User: The target is a transcriptional regulator, or possibly one domain of it, and the binder is an 88-residue minibinder.

Target sequence: MAQKRNLDLDKIIDQATELISKKGLTATTLPALAKELDVRSQSLYHYVSGRKQLLSLVGARRIKILRHELMNDLIGMSGRDALLKFADVVRDFLLSDPALSSILYHLNEYPKDAAINQEILDLIKMGERLNFKKESVISFHALIGAVLGYVFLDKSKSFGDETEDESNRNYHEMILRLVEPVPDLQQIGRK

Starting binder: SERRERRFRGVRRLRRILRRDFPGNPDINYILQADVYHAAFVLFFLGDELSDEQIEAAAERFERIAKAAGKSEEQVRELVEEFREFLS

This is the structural model for those sequences.
């Protein structure tokens, strides 16, 4: 007698996340996912319209987890320290989450109204509440763009000869200068 | 893709130029790098094309920061031209 399974969207998203992490994004197809869940592929279409929607839902859940982690880590922090922590947590999460990073690498392939895009907007809004008034070189959403741009260039090895330690140091040096008031530019120009 | 790969080469080229032109000024170097990475995210991962007005605004900001470092107008012009090409 076969044991009944309780299939739901959360189980589908969790299994897809695991499959991306273990086998990569390309291997994560609806048939492969159905095999892992021990269901027919047809059963998955009751929950998702296709692979692109599934991947958007996976990415959205991962960003929601990241936002929750940020809320916990930023408790009692404000201003500069909160912005530095925000940048560090985002980077560490993306480097340690192959499902989210793979999905974000292909972000332009999803509809603009997809679930993942809404979670990205909510992440940006969270960071904007941390924006401390200063005479700064860069706006907060451009800071987020620089963070994401750096992480994806780093993961794609686009920095050429840099070691991982050099890339980590360069990231932190960049963030420190973006979250501080602009230093004396005459002194900067001499060096 | 071919477009994304061309953009990656552009990032590497701009980083080499920034290291060459601002070797003793890490503050300006890192601030200008951030502008490159932000533009890379918009162009590469969001798939957006920048309008002429957006390119000019980004280039003017890049130019103002580079001039603040006390580089010659020729050095700034050459760097900004590389950045404009990257944005295109």
């Amino acid at each position: 007698m076969a044991q009944k399974r309780n299939l739901d969207l959360d189980k589908i998203i969790d299994q897809a996340t695991e499959l991306i992490s273990k086998k990569g994004l390309t291997a994560t197809t609806l048939p492969a996912l159905a095999k892992e869940l021990d269901v027919r592929s047809q059963s998955l279409y009751h929950y998702v319209s296709g692979r692109k929607q599934l991947l958007s839902l996976v990415g959205a859940r991962r960003i929601k987890i990241l936002r929750h982690e940020l809320m916990n880590d930023l408790i009692g922090m404000s201003g500069r320290d909160a912005l530095l922590k925000f940048a560090d947590v985002v980077r560490d999460f993306l480097l340690s989450d192959p499902a989210l990073s793979s999905i974000l690498y292909h972000l332009n392939e999803y509809p603009k109204d997809a679930a993942i895009n809404q979670e990205i907007l909510d992440l940006i809004k969270m960071g904007e509440r941390l924006n401390f008034k200063k005479e700064s070189v860069i706006s907060f959403h451009a800071l987020i763009g620089a963070v994401l741009g750096y992480v994806f260039l780093d993961k794609s090895k686009s920095f050429g000869d840099e070691t991982e330690d050099e890339s980590n140091r360069n990231y932190h040096e960049m963030i420190l200068r973006l979250v501080e008031p602009v230093p004396d530019l005459q002194q900067i120009g001499r060096k | 893709s071919e477009r994304r790969e061309r953009r990656f080469r552009g990032v590497r080229r701009l980083r080499r130029i920034l290291r060459r032109d601002f070797p003793g000024n890490p503050d300006i170097n890192y601030i200008l790098q951030a502008d490159v990475y932000h533009a890379a995210f918009v162009l590469f991962f969001l798939g957006d094309e920048l309008s002429d007005e957006q390119i000019e605004a980004a280039a003017e900001r890049f130019e103002r920061i580079a001039k603040a470092a006390g580089k010659s107008e020729e050095q700034v012009r050459e760097l900004v031209e590389e950045f404009r090409e990257f944005l295109s």

What is the site like?

Model: It is mostly helical, with a floor of small target residues (Ala142, Gly145, Ala146, Gly149) bordered by hydrophobic Leu153, Phe159 and Met174 and by charged Glu162 and Arg177. The binder lays its second helix along it, flanked by the first and third. Every residue here numbered above 100 is the target's. All structures and binding outcomes are computed rather than measured.

User: What happens with I28F, Y37N and H38Y?

Model: In the binder's second helix, Ile28 touches Ile188, Tyr37 spans a patch including Tyr150, Leu153 and Met174, and His38 covers Ala142, Gly145 and Ala146. The calculation strongly disfavors this design. No reliable pose emerges, but asparagine may leave the patch unfilled, and tyrosine may crowd the floor.

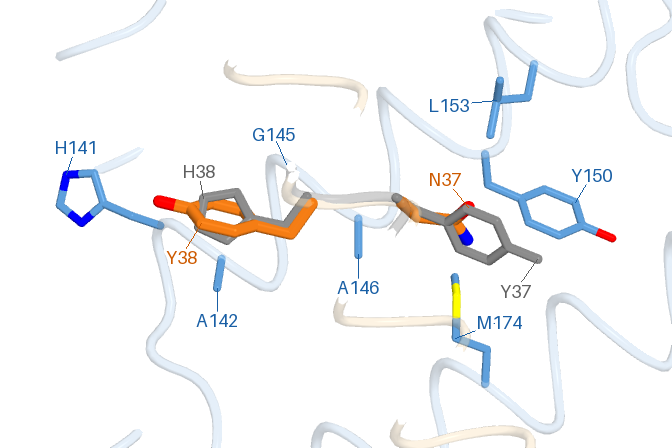
Y37N and H38Y are shown with old side chains gray, new ones orange, and target residues blue, including Ala142, Ala146 and Tyr150. Here and below, any dashes link polar atoms that lie close in one sampled model; the text goes by what most predictions agree on, which may be fewer bonds.

User: And R12N with P26F?

Model: Arg12, in the first helix, rests against the target's Ser158, while Pro26, in the second, grazes Arg177. The prediction is essentially unchanged, so the start remains the parent sequence. Asn12 hydrogen-bonds to the Ser158 backbone and Phe26 still only grazes Arg177, suggesting that neither original side chain is essential.

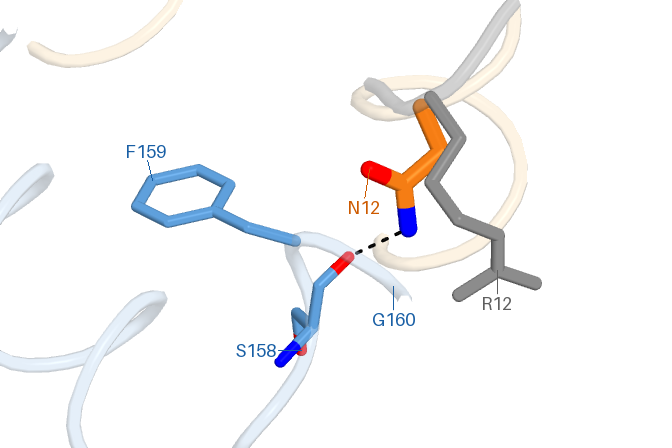
R12N appears beside the target's Ser158, Phe159 and Gly160.

User: What about R12Q, R15K and N25W?

Model: Arg12 meets Ser158, its helix neighbor Arg15 lies against Phe159 and forms a salt bridge with Glu162, and the loop residue Asn25 brushes the target's C-terminal end. The predicted loss is large, with no dependable placement. Lysine keeps the charge, so arginine's reach may matter, though either other substitution could be responsible.

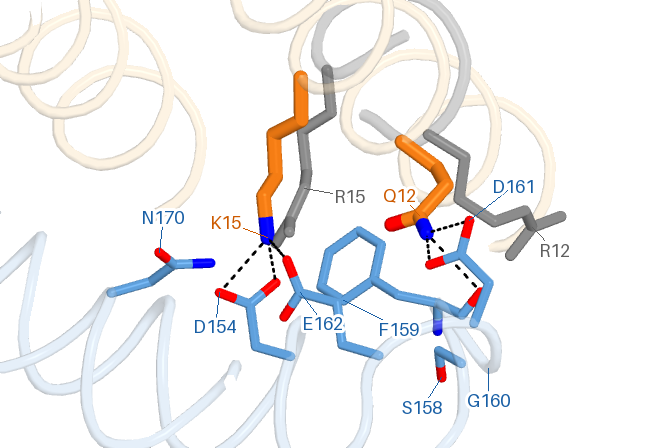
R15K and R12Q are drawn with the target's Ser158, Phe159 and Glu162.

User: How do P26A, A34G and A69D fare?

Model: Pro26 and the third helix's Ala69 skim Arg177 and Gly189 respectively, whereas Ala34 nestles against Met174 and Leu178. This design is heavily disfavored, and its pose is uncertain. Glycine could both remove a well-placed methyl group and loosen the central helix.

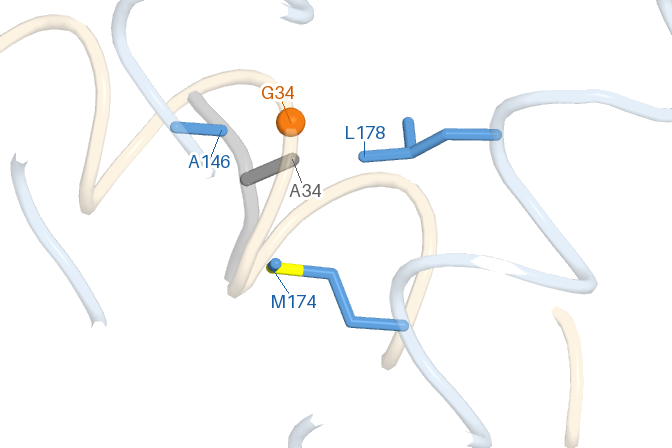
A34G is shown near the target's Ala146, Met174 and Leu178.

User: What do R15N and R61L do?

Model: Arg15 pairs with Glu162, and Arg61, in the third helix, touches Val137 and Ile138 and hydrogen-bonds to the Val137 backbone. They bring a large predicted loss. No trustworthy complex is available, but neither replacement side chain could reproduce its arginine's salt bridge or hydrogen bond.

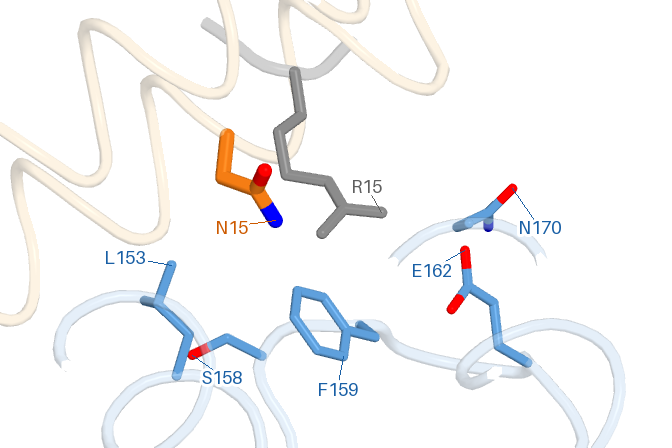
R15N appears with the target's Phe159, Glu162 and Asn170.

User: And Y30T with D48E?

Model: Tyr30, in the second helix, hydrogen-bonds to Asn170 and lies across Glu173, Met174 and Arg177. Asp48, in a loop, grazes Lys112. The calculation disfavors the pair. Thr30 retains only Met174 and Arg177, Glu48 finds no lasting partner, and the binder's Arg61 stops packing against Val137. Reduced coverage at position 30 is a plausible cause.

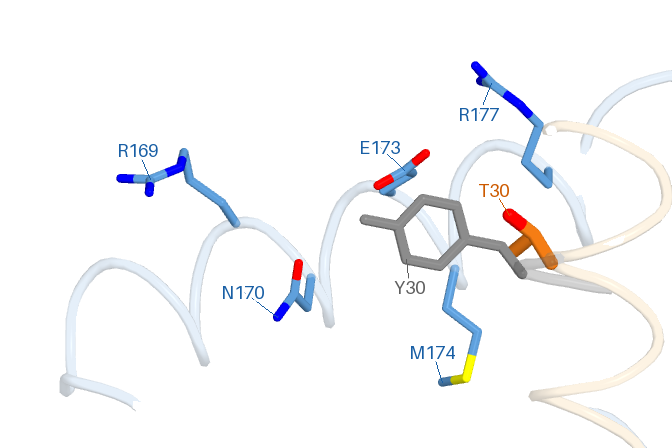
Y30T is drawn beside the target's Asn170, Glu173, Met174 and Arg177.

User: What about N25L with Y30H?

Model: Asn25 lightly touches the target around Ile188, and Tyr30 covers the helix face from Asn170 to Arg177. The result is a large predicted loss, without a reliable pose. Histidine, like threonine, may cover that face less well, though the leucine's effect cannot be separated.

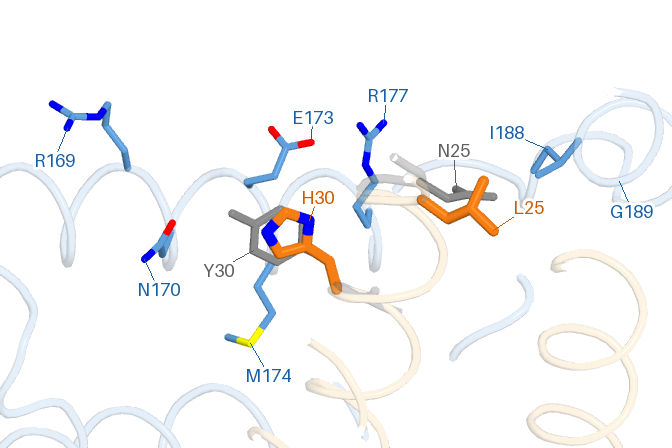
Y30H and N25L are shown with the target's Asn170, Met174, Arg177 and Ile188.

User: How do L46Q and D48I compare?

Model: Leu46 ends the second helix, contacting Leu107 and hydrogen-bonding through its backbone to Lys112, which Asp48 grazes. This design is strongly favored by the calculation and becomes the parent sequence. Gln46 keeps the backbone bond but leaves Leu107, and Ile48 only brushes Lys112. Elsewhere, the binder's Arg15 gains packing and a hydrogen bond with Tyr150, and Arg19 bonds to Asn170. Tyr30 loses its own bond to Asn170, and Arg61 its packing against Val137. The local contacts don't explain the gain, which may reflect a shift in how the binder sits.

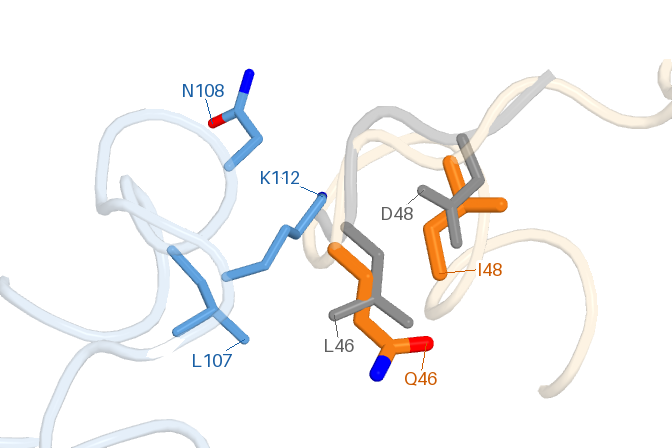
L46Q and D48I appear near the target's Leu107, Asn108 and Lys112.

User: On that parent, what do R15L, R64N and K67R do?

Model: Arg15 now engages Tyr150, Phe159 and Glu162, while Arg64 and Lys67, in the third helix, have no stable partners. A large loss is predicted. Leu15 keeps only Phe159, Asn64 stays free, and Arg67 skims Ile188. The binder's Arg19 also leaves Asn170, and Phe8 leaves Ser158. Losing Arg15's polar interactions seems the likeliest cause.

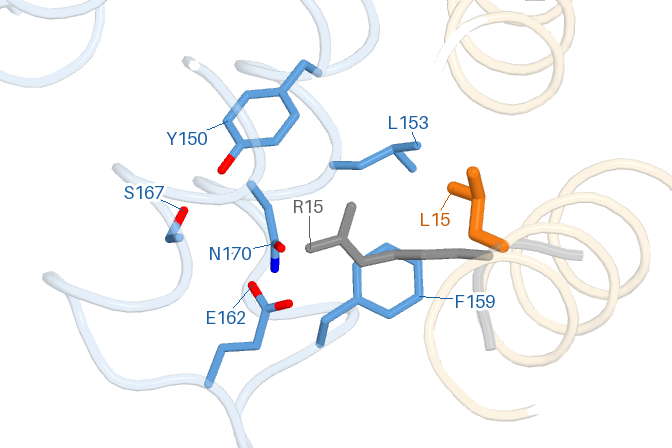
R15L is drawn with the target's Tyr150, Phe159 and Glu162.

User: And Q33T with F45Y?

Model: Both sit in the second helix. Gln33 hydrogen-bonds to Asn170, and Phe45 contacts Leu107, Phe152 and Leu153, with a backbone-to-backbone bond to Asn108. The design is strongly disfavored. Thr33 merely grazes Met174, Tyr45 trades both leucines for Tyr105, and the binder's Arg15 loses Tyr150. Threonine may be too short to reach Asn170, and the tyrosine hydroxyl may suit the hydrophobic patch poorly.

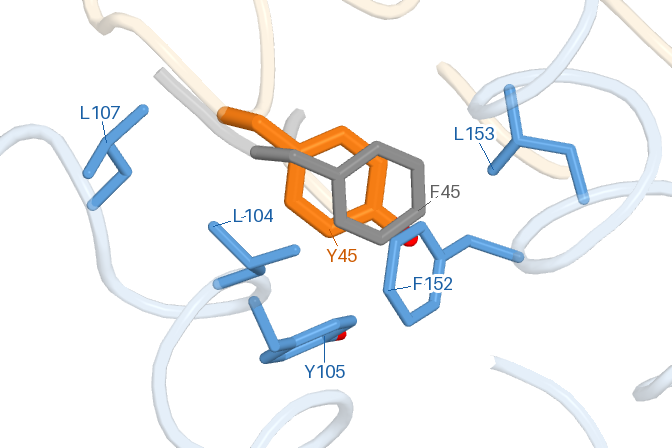
F45Y is shown among the target's Tyr105, Leu107, Phe152 and Leu153.

User: What happens with V11W, Y37T and A68W?

Model: Val11, in the first helix, touches Leu153, Tyr37 fills the central patch, and Ala68, in the third helix, meets Ile188. The calculation gives a large loss and cannot place the binder with confidence. The tryptophans may be too bulky, while threonine removes a broad aromatic surface.

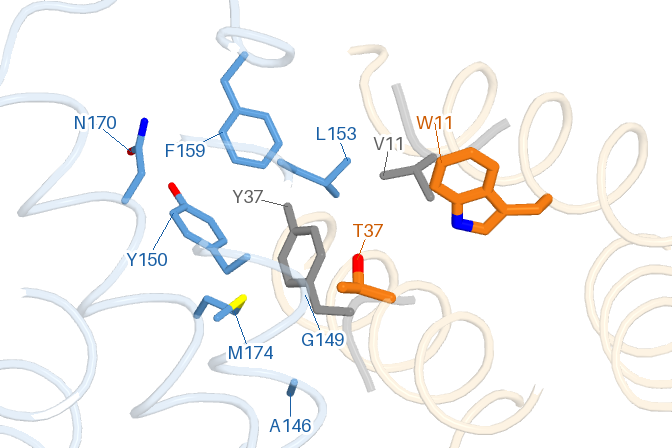
Y37T and V11W appear with the target's Tyr150, Leu153, Phe159 and Met174.

User: What about R12S, F44V and R64Q?

Model: In this parent, Arg12 hydrogen-bonds to the Ser158 backbone, the second helix's Phe44 leans on Leu153, and Arg64 lacks a steady partner. This is a predicted gain, and all three carry forward. Ser12 and Val44 just brush Ser158 and Asn108 respectively, while Gln64 rests against Ile188. The binder's Arg4 gains a hydrogen bond to Asn108 and Ile31 reaches Val182, although Phe8 loses Ser158 and Arg15 loses Tyr150. Smaller side chains may let the helices settle differently.

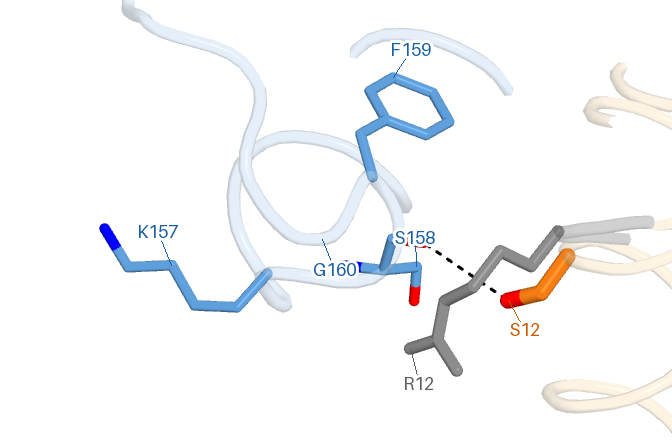
R12S is drawn beside the target's Lys157, Ser158 and Phe159.

User: How do R19A, Y37F and A40T fare?

Model: Arg19, in the first helix, forms a salt bridge with Glu162, Tyr37 occupies the central patch, and nearby Ala40 touches Leu153. The combination is heavily disfavored. Phe37 keeps the same packing partners, but Ala19 and Thr40 lose their contacts, and the binder's Phe41 and Phe45 leave Phe152 and Leu153 respectively. Tyr30 regains its Asn170 bond. The missing salt bridge and disturbed packing probably contribute, and the lost hydroxyl may too.

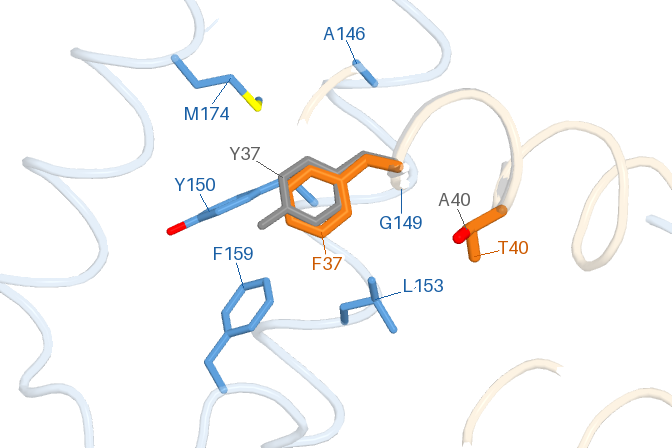
Y37F and A40T are shown with the target's Tyr150, Leu153 and Met174.

User: And R4P with H38M?

Model: Arg4, early in the first helix, hydrogen-bonds to Asn108 and the Tyr105 backbone, and His38 lies on the floor of the site. The predicted loss is large. Pro4 makes no lasting contact, whereas Met38 keeps histidine's partners. Some contacts appear elsewhere, including Phe45 against Tyr105, but they may not offset the lost bonds and proline's strain on the helix.

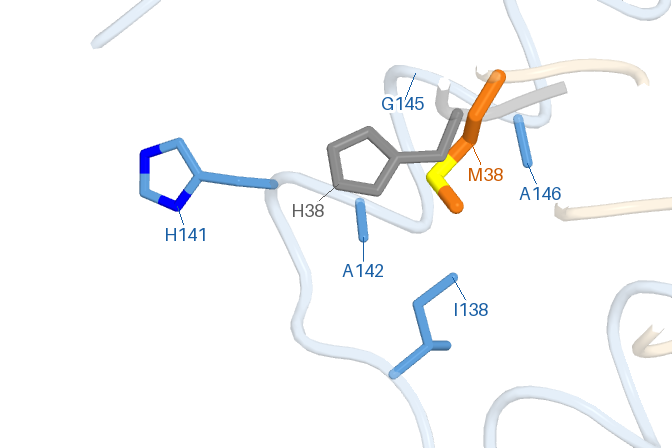
H38M appears against the target's Ala142, Gly145 and Ala146.

User: What do V44I and Q64R do?

Model: Val44 grazes Asn108, and Gln64 rests on Ile188. The calculation favors this design, making it the parent sequence. Ile44 lightly touches both Asn108 and Leu153, while the restored Arg64 has no stable contact. Isoleucine may fit this edge or the helix better than valine, but the contacts offer little explanation.

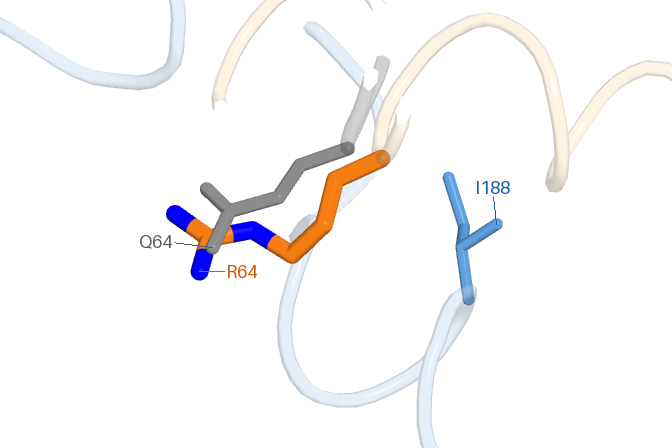
Q64R is drawn near the target's Ile188.

User: What about V11I with D27K?

Model: Val11 contacts Leu153, and Asp27, early in the second helix, forms a salt bridge with Arg177. A loss is predicted. Ile11 still meets Leu153, Lys27 lies against Arg177 and Val182, and the binder's Gln46 loses its backbone bond to Lys112. Replacing an attractive charge pair with like charges is the probable cost.

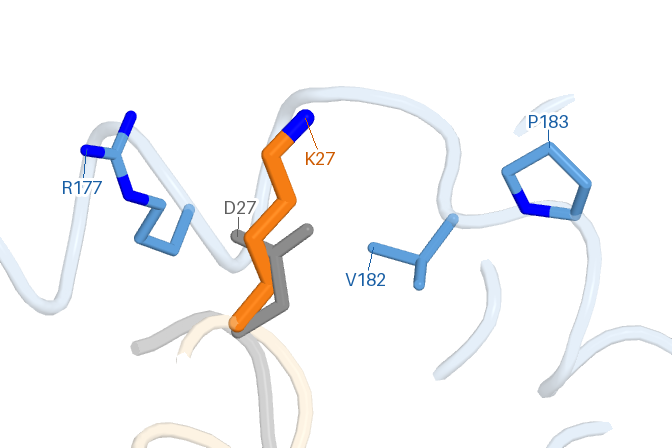
D27K is shown with the target's Arg177, Val182 and Pro183.

User: How do R15Q, F41L and R61S compare?

Model: Arg15 engages Phe159 and Glu162, the second helix's Phe41 contacts Ile124, Leu148, Gly149 and Phe152, and Arg61 bonds to the Val137 backbone. The design is strongly disfavored, with no convincing pose. Giving up a salt bridge, an aromatic ring and a hydrogen bond together could weaken the hold of all three helices.

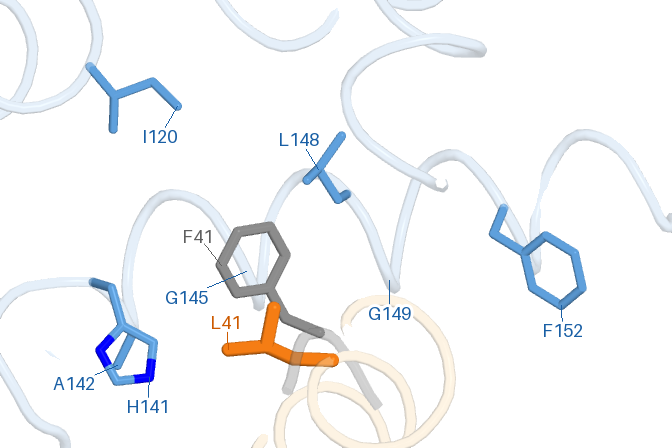
F41L appears among the target's Gly145, Leu148, Gly149 and Phe152.

User: And A34M with G47Y?

Model: Ala34 sits against Leu178, and the loop residue Gly47 skims Asn108 and Lys112. The calculation predicts a large loss and leaves the pose unresolved. Methionine may overfill a space that glycine underfills, and tyrosine may restrict a turn that needs flexibility.

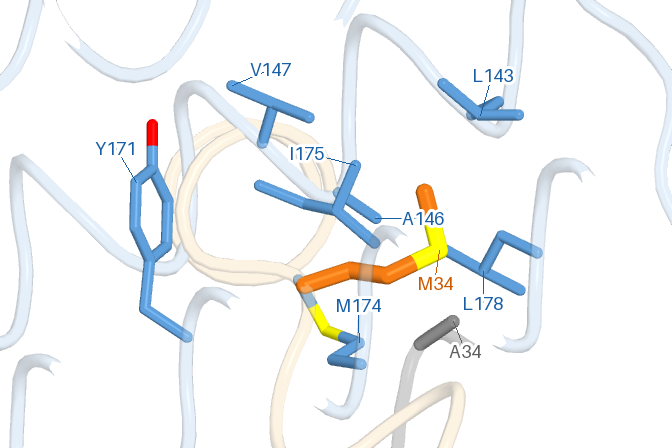
A34M, laid onto the parent's pose, is shown with the target's Ala146, Met174 and Leu178.

User: Which design is best overall?

Model: The calculation favors this sequence most: SERRERRFRGVSRLRRILRRDFPGNPDINYILQADVYHAAFVLIFQGIELSDEQIEAAAERFERIAKAAGKSEEQVRELVEEFREFLS

It carries R12S, F44I, L46Q and D48I, with a large predicted gain over the start and a confidently modelled interface.

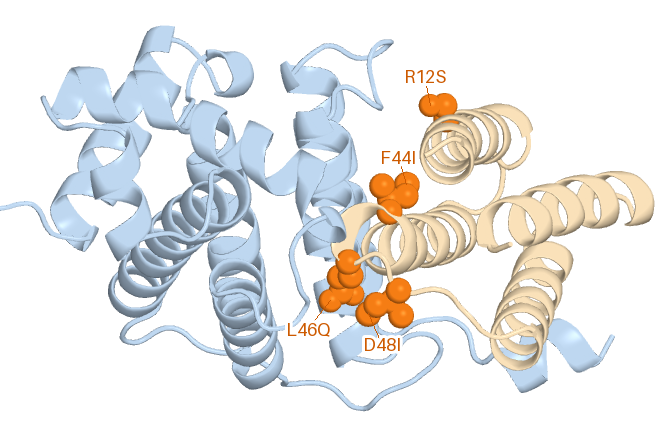
The whole final complex is shown with the target pale blue, the binder pale orange, and side chains differing from the start as orange spheres.

User: What does this target want from a binder?

Model: The predictions favor a central helix that lays rings over the target's small residues and their hydrophobic border. The binder's His38 covers Ala142 and Gly145, Tyr37 meets Tyr150 and Met174, and Phe41 and Phe45 adjoin Phe152. Tyr30 spreads across Met174 and Arg177, Ile31 meets Val137, and a small Ala34 fits against Leu178.

Around that core, they favor complementary polar groups: Arg15 and Arg19 facing the target's Glu162, Asp27 facing Arg177, and Arg4 and Arg61 reaching the target's backbone. The edges allow more change, with serine at binder position 12, glutamine at 46, and isoleucine at 44 and 48 in the preferred combination.

Designs that shrink the core aromatics, resize Ala34, replace Arg15 or Arg19, reverse Asp27's charge or put proline at position 4 are all disfavored. Because every design combines substitutions, these preferences for individual positions remain inferences.